Single substitutions in a minibinder against a LuxR family transcriptional regulator

The target was a LuxR family transcriptional regulator from the Terrabacteria group, with the sequence: MSEQGTTVVLVDDHPLYREGLAGLLATAPDIDVVGQGGTGREAIDLASRLHPDVVVLDFTMPDLDGVAACREIVAAAPGTAVLMLTMSDDDDLVFRAMQAGARGYLVKTAAPTSVISAIRTVAEGGAVLSPALATRLASWFATLQREHGPLAHLTARERDVLGLMVKGRDNAGIAAYLDVSPKTVRNVASSVFAKLGVADRSGAIAAARDAGLT

The starting design was a 91-residue minibinder with the sequence: SRKELLLLSFDKSYELAKKFKNQGNKAKEEIATYMGQTAAAVISKGGTLKEVEKALEDFVKEDKKFSLKDKLDVLKEMKKVQKKVFEEVLN

Co-folded model of the target and the binder:
């Protein structure tokens, strides 16, 4: 084996846990532990110096919390995937770490094969998420799209009208659904067209679908 | 082999921790996790069953986070786990 596999830095302030995990990873010939640390400062320094494929990072450390360390590692070493460790799988801190750029998380009680496979997954550009975390992140991305996407300047009423257009309702149907006059729908639709820079209903539906509205 | 010993020790230690998790006993789950990693660290350095057991006893004596009752309960079960692991691999 002349070619190095996935390079990993382990950071945890509990030395026996870190040593046990290093021993586990040594059983996987495609994984090479290239550094170990016990503090958030050390995690950032090791990532910056060694440019590992993966940093396995504890949530709690004596100098920096794991979210802060993750943010700095992502900024300093953008090719490095951060995999967070936690004692609990329901921690809101995991969500905050993912928002900061972590590629996933593991519980410390996870089976050994789960640890190895998670490292491989994030090294390849994947994510390691529970279904609940994936749902929370999807909701968060939808909020960002609403606030910063191409439909961000529409009022709530304009969004309602556009959404019903996408669902195939004509102006009379929209007016009935929203309990407003057909004239009100035409006025709102005209405003939608102007704000989207389109000429007509077909253009508005296309723009909405390009922005992810279904 | 030493690799087989390490892997089986990890697997059985996580099974014990999961048993406590399924009982809703978070403290014992955490203790079992720390003890399983303690055993793994000793095994990875070439340690014997007696050295594993000593390290687990030292965890009980030195730790100040968990109640003594919970640590002793988990110690009893973890010693059984590690003894079986060593017997299965070395016999």

The site on the target combined a helical surface (L16, Y17, E19, G20, L21, G23, L24, T27 and P112) with loop residues H14, M87, K108, T109, A110 and A111. Much of it was nonpolar, with E19 and K108 supplying charge. All structures and binding outcomes described here were computed, not measured. Each candidate carried one substitution in the binder and was compared with the baseline, the best design up to that point.

The first candidate carried K45R in binder helix 2. No contacts could be assigned to the lysine, because the starting design had no reliable position on the target. Relative to that baseline, K45R made the predicted interaction stronger, and it was carried forward. R45 formed a salt bridge with target E19, and the long reach and broad guanidinium group of arginine may have helped settle the binder.

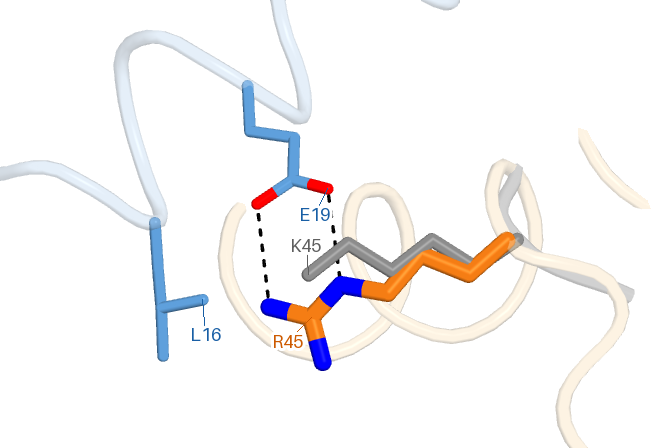
K45R near target L16 and E19, with the old side chain in gray, the new one in orange and target residues in blue. The close-ups each come from a single predicted structure, whose polar contacts are dashed; the text goes by what most predictions agree on, which may be fewer bonds.

E29R, also in helix 2, replaced a glutamate that lay against target T109 and hydrogen-bonded to it. The mutant was predicted to bind less avidly than the baseline. Its placement was uncertain, so contacts could not explain the result, although arginine's length or positive charge may have suited this position poorly.

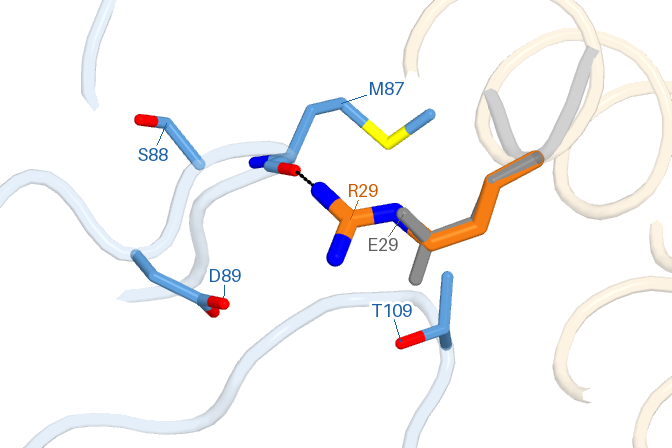
E29R with target M87, S88, D89 and T109.

Y34R replaced a helix 2 tyrosine that rested on target H14 and M87. If tested, this candidate would be expected to come out far behind the baseline. No dependable complex was obtained. A flexible, charged side chain was probably a poor substitute for a flat ring against histidine and methionine.

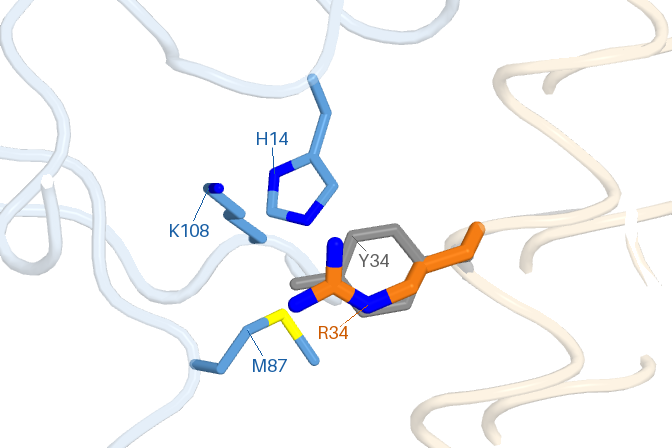
Y34R beside target H14, M87 and K108.

In helix 1, the binder was changed by K3G, at a lysine that contacted target T27 and hydrogen-bonded to its backbone. A large impairment of predicted binding followed, and the binder no longer had a well-defined position. Glycine left no side chain to reach T27, and its flexibility may also have loosened the start of the helix.

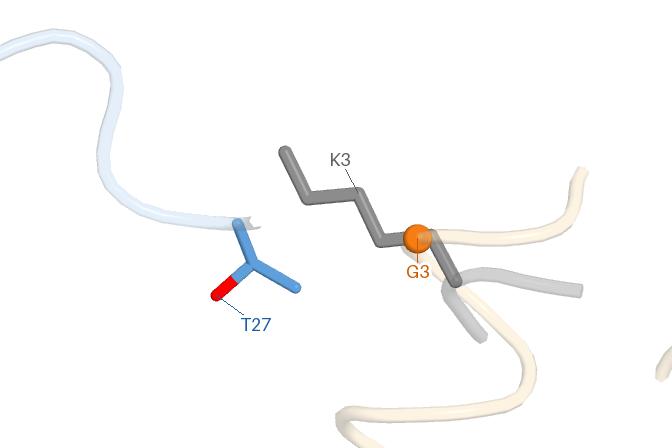
K3G next to target T27.

F10L replaced a helix 1 phenylalanine that touched target G20, L24 and P112. Relative to the baseline, it made the modelled interaction far stronger, and it was retained alongside K45R. The leucine itself touched only target L24. Elsewhere, binder Y14 gave up contact with target A111 but gained a hydrogen bond to the backbone of K108, while binder Y34 and Q37 reached target Y17 and G20, respectively. The smaller side chain probably let both helices seat better.

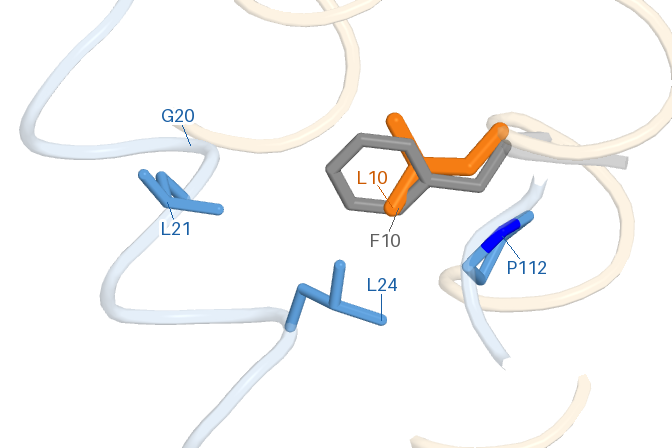
F10L among target G20, L21, L24 and P112.

R45L put leucine in place of the arginine that paired with target E19. This mutant was expected to bind far less avidly than the baseline. It could not be placed reliably, plausibly because a hydrocarbon side chain offered the glutamate no charged partner.

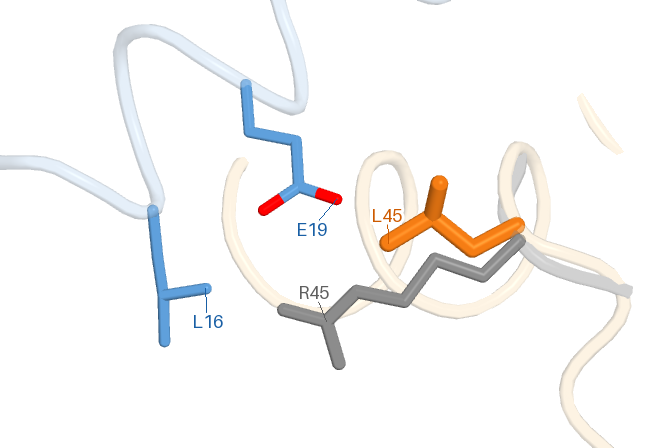
R45L laid onto the baseline pose, near target L16 and E19.

A41S added a hydroxyl to a helix 2 alanine that sat against target E19. In a test, it would be expected to fall far behind the baseline. The binding arrangement became uncertain. Serine may have introduced a polar group where it could find no partner, and it also favors helices less than alanine does.

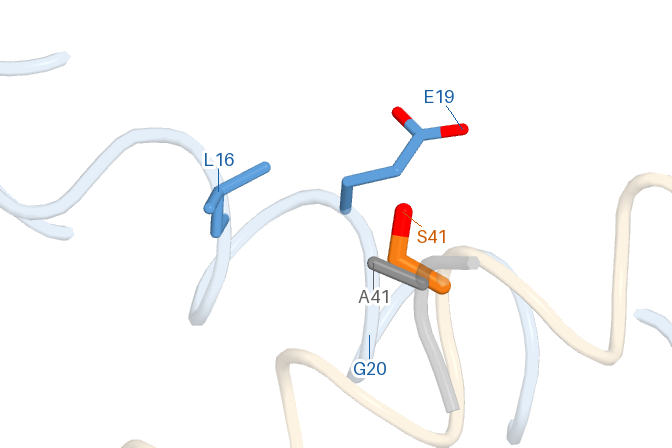
A41S with target L16, E19 and G20.

R45W exchanged the arginine of the salt bridge to target E19 for tryptophan. The computed consequence was a severe impairment of binding. No clear binding mode emerged, suggesting that a large aromatic surface could not stand in for the charge pair.

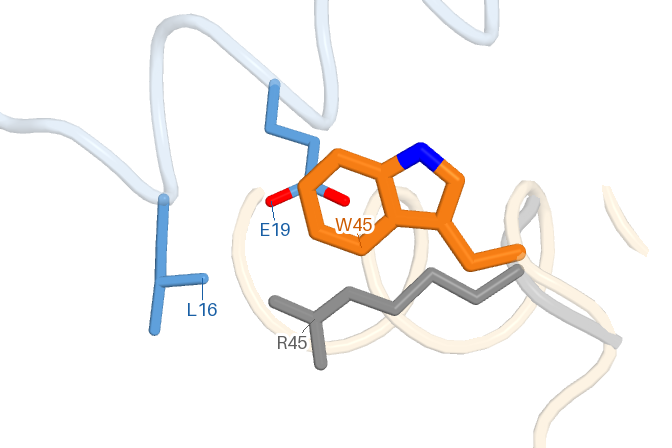
R45W superimposed on the baseline pose, with target L16 and E19.

R45V placed a short, branched side chain at the same position opposite target E19. Compared with the baseline, it made the predicted interaction far weaker. The complex was again poorly defined. Valine's low helix propensity may have contributed, but loss of the positive charge was the simplest explanation common to leucine, tryptophan and valine.

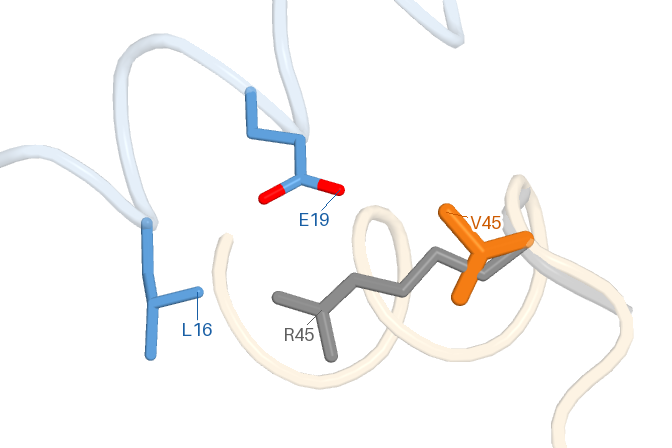
R45V overlaid on the baseline pose, beside target L16 and E19.

Q37F replaced a helix 2 glutamine that contacted target Y17 and G20 and hydrogen-bonded to the backbone of L21. The mutant was predicted to bind more avidly than the baseline and became the new baseline. F37 lay against all three residues, and its ring probably suited the nonpolar surface left open by the glycine. Binder L6 also gained contact with target L24, while binder Y14 returned to target A111, losing its contact with T109 and its hydrogen bond to the K108 backbone.

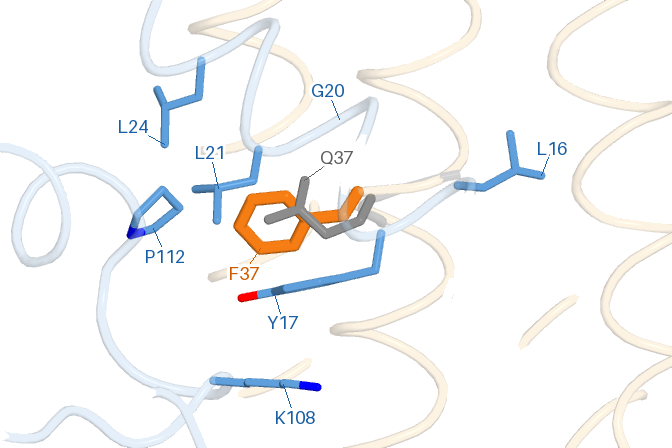
Q37F among target residues including Y17, G20, L21 and L24.

E30K reversed the charge of a helix 2 residue that leaned on target M87. If tested, it would be expected to finish about level with the baseline, and it was not adopted. K30 kept the M87 contact, which probably depended on the methylene groups common to both side chains more than on charge.

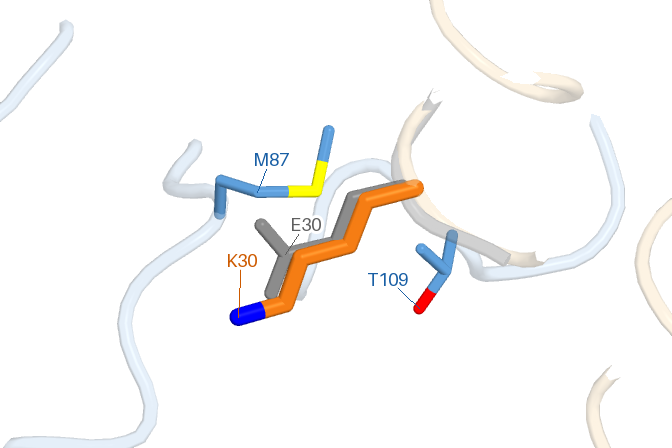
E30K near target M87 and T109.

R45K restored lysine where arginine had both touched target E19 and formed a salt bridge with it. Essentially no net effect on binding was predicted, and R45 stayed. K45 preserved the salt bridge. Arginine's earlier advantage thus appeared to depend on context: with L10 and F37 in the binder, either positive residue seemed sufficient.

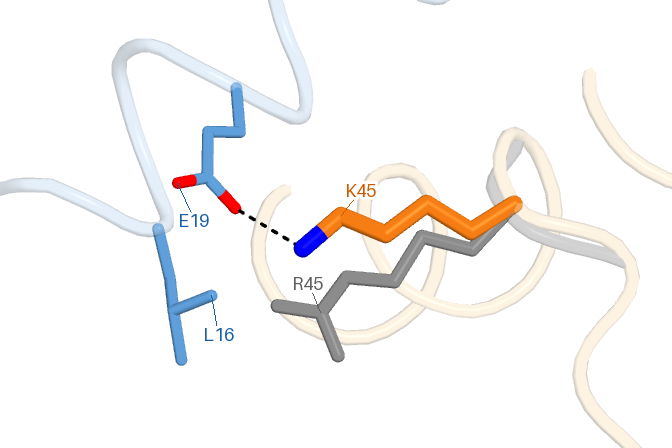
R45K with target L16 and E19.

Y14F removed the hydroxyl from a helix 1 tyrosine lying across target A110, A111 and P112. Relative to the baseline, it made the computed interaction weaker. F14 kept these contacts and added target T109, so packing did not explain the decline. The hydroxyl may have suited the exposed loop backbone, although it made no hydrogen bond to the target in this baseline.

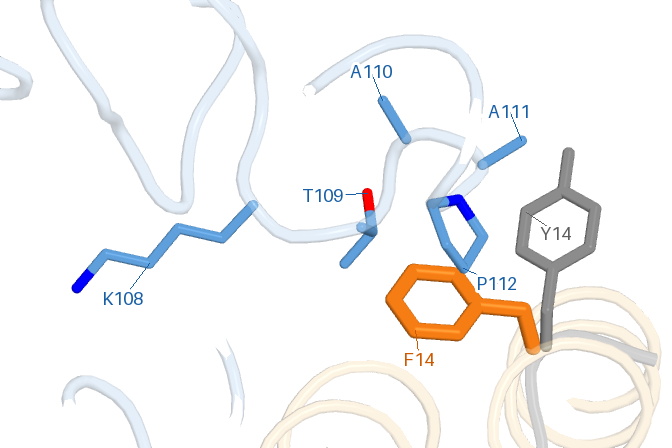
Y14F alongside target K108, T109, A110, A111 and P112.

E29L put a nonpolar residue in place of the glutamate touching target T109. The mutant was expected to bind much as the baseline did and was not carried forward. L29 maintained the contact, which suggested that the earlier cost of E29R came more from introducing arginine than from losing the acid.

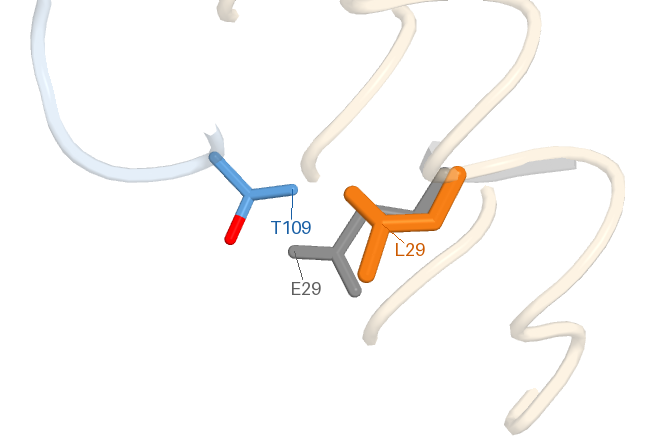
E29L beside target T109.

L10Y replaced the leucine nestled against target L24 and P112. Put to a test, this candidate would be expected to trail the baseline by a wide margin. Y10 nevertheless kept both contacts and hydrogen-bonded to the backbone of target A110, while target T109 gained a contact from binder Y14 and a hydrogen bond from binder E29. These additions did not account for the outcome. Together with the phenylalanine result, it suggested that an aromatic ring was too bulky here.

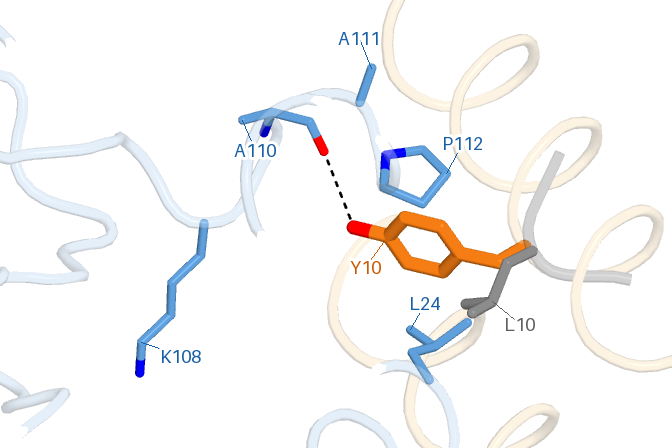
L10Y with target L24, K108, A110, A111 and P112.

The binder was changed by L6Y, at a helix 1 leucine that covered target G23 and L24. What followed was a large impairment of modelled binding. Y6 retained both contacts and hydrogen-bonded to the backbones of target G20 and L24. However, binder K3 lost its hydrogen bond to target T27, and binder A40 lost contact with G20. The larger side chain probably displaced its neighbors from the target helix.

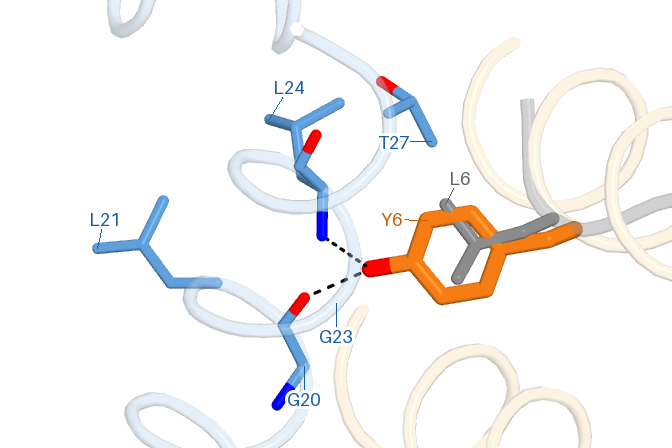
L6Y near target G20, L21, G23, L24 and T27.

Y14M substituted a flexible chain for the ring that spanned target A110, A111 and P112. Against the baseline, it weakened the predicted interaction. M14 touched only target T109, and binder Y34 lost contact with target M87. Methionine lacked both the ring and the hydroxyl, and the results at this position suggested a preference for the complete tyrosine side chain.

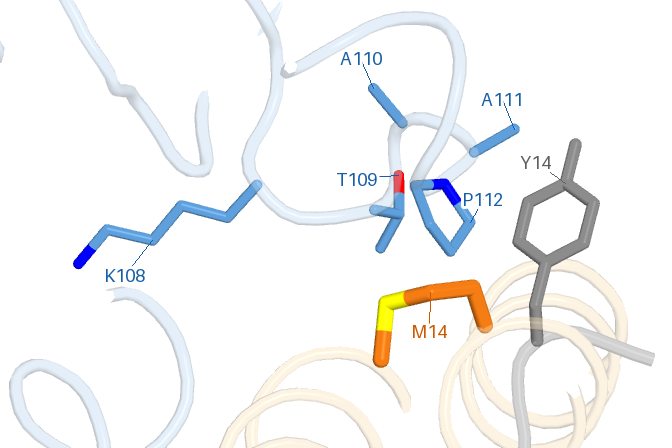
Y14M alongside target K108, T109, A110, A111 and P112.

The best design overall was F10L/Q37F/K45R, which had a confidently modelled interface and was predicted to bind far better than the starting design. Its sequence was: SRKELLLLSLDKSYELAKKFKNQGNKAKEEIATYMGFTAAAVISRGGTLKEVEKALEDFVKEDKKFSLKDKLDVLKEMKKVQKKVFEEVLN

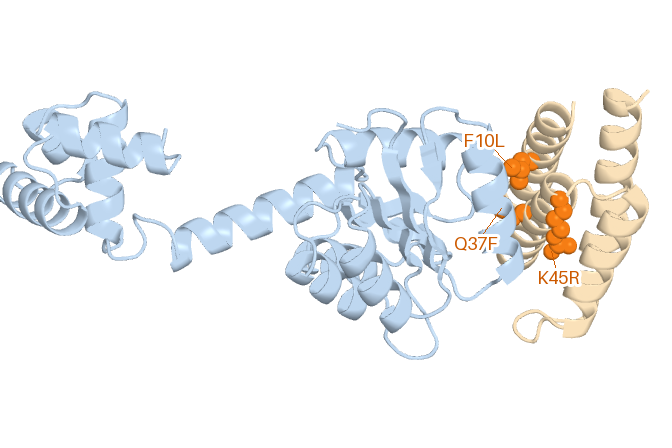
The whole final complex, with the target in pale blue, the binder in pale orange and the F10L/Q37F/K45R side chains as orange spheres.

Taken together, the predictions favored a closely fitted, largely nonpolar face built from two binder helices. On helix 1, they favored leucines at positions 6 and 10 around target L24, tyrosine at 14 against target A110 to P112, and lysine at 3 reaching the backbone of target T27. On helix 2, they favored tyrosine at 34 against target H14, Y17 and M87, phenylalanine at 37 over target Y17, G20 and L21, and alanine at 41 against target L16 and E19. Position 45 called for arginine or lysine to pair with target E19. Binder positions 29 and 30 were more permissive, accepting leucine and lysine, respectively.

The predictions disfavored aromatic bulk at binder positions 6 and 10, even when it added hydrogen bonds, as well as uncharged residues at 45, arginine at 29 or 34, serine at 41, glycine at 3, and phenylalanine or methionine at 14.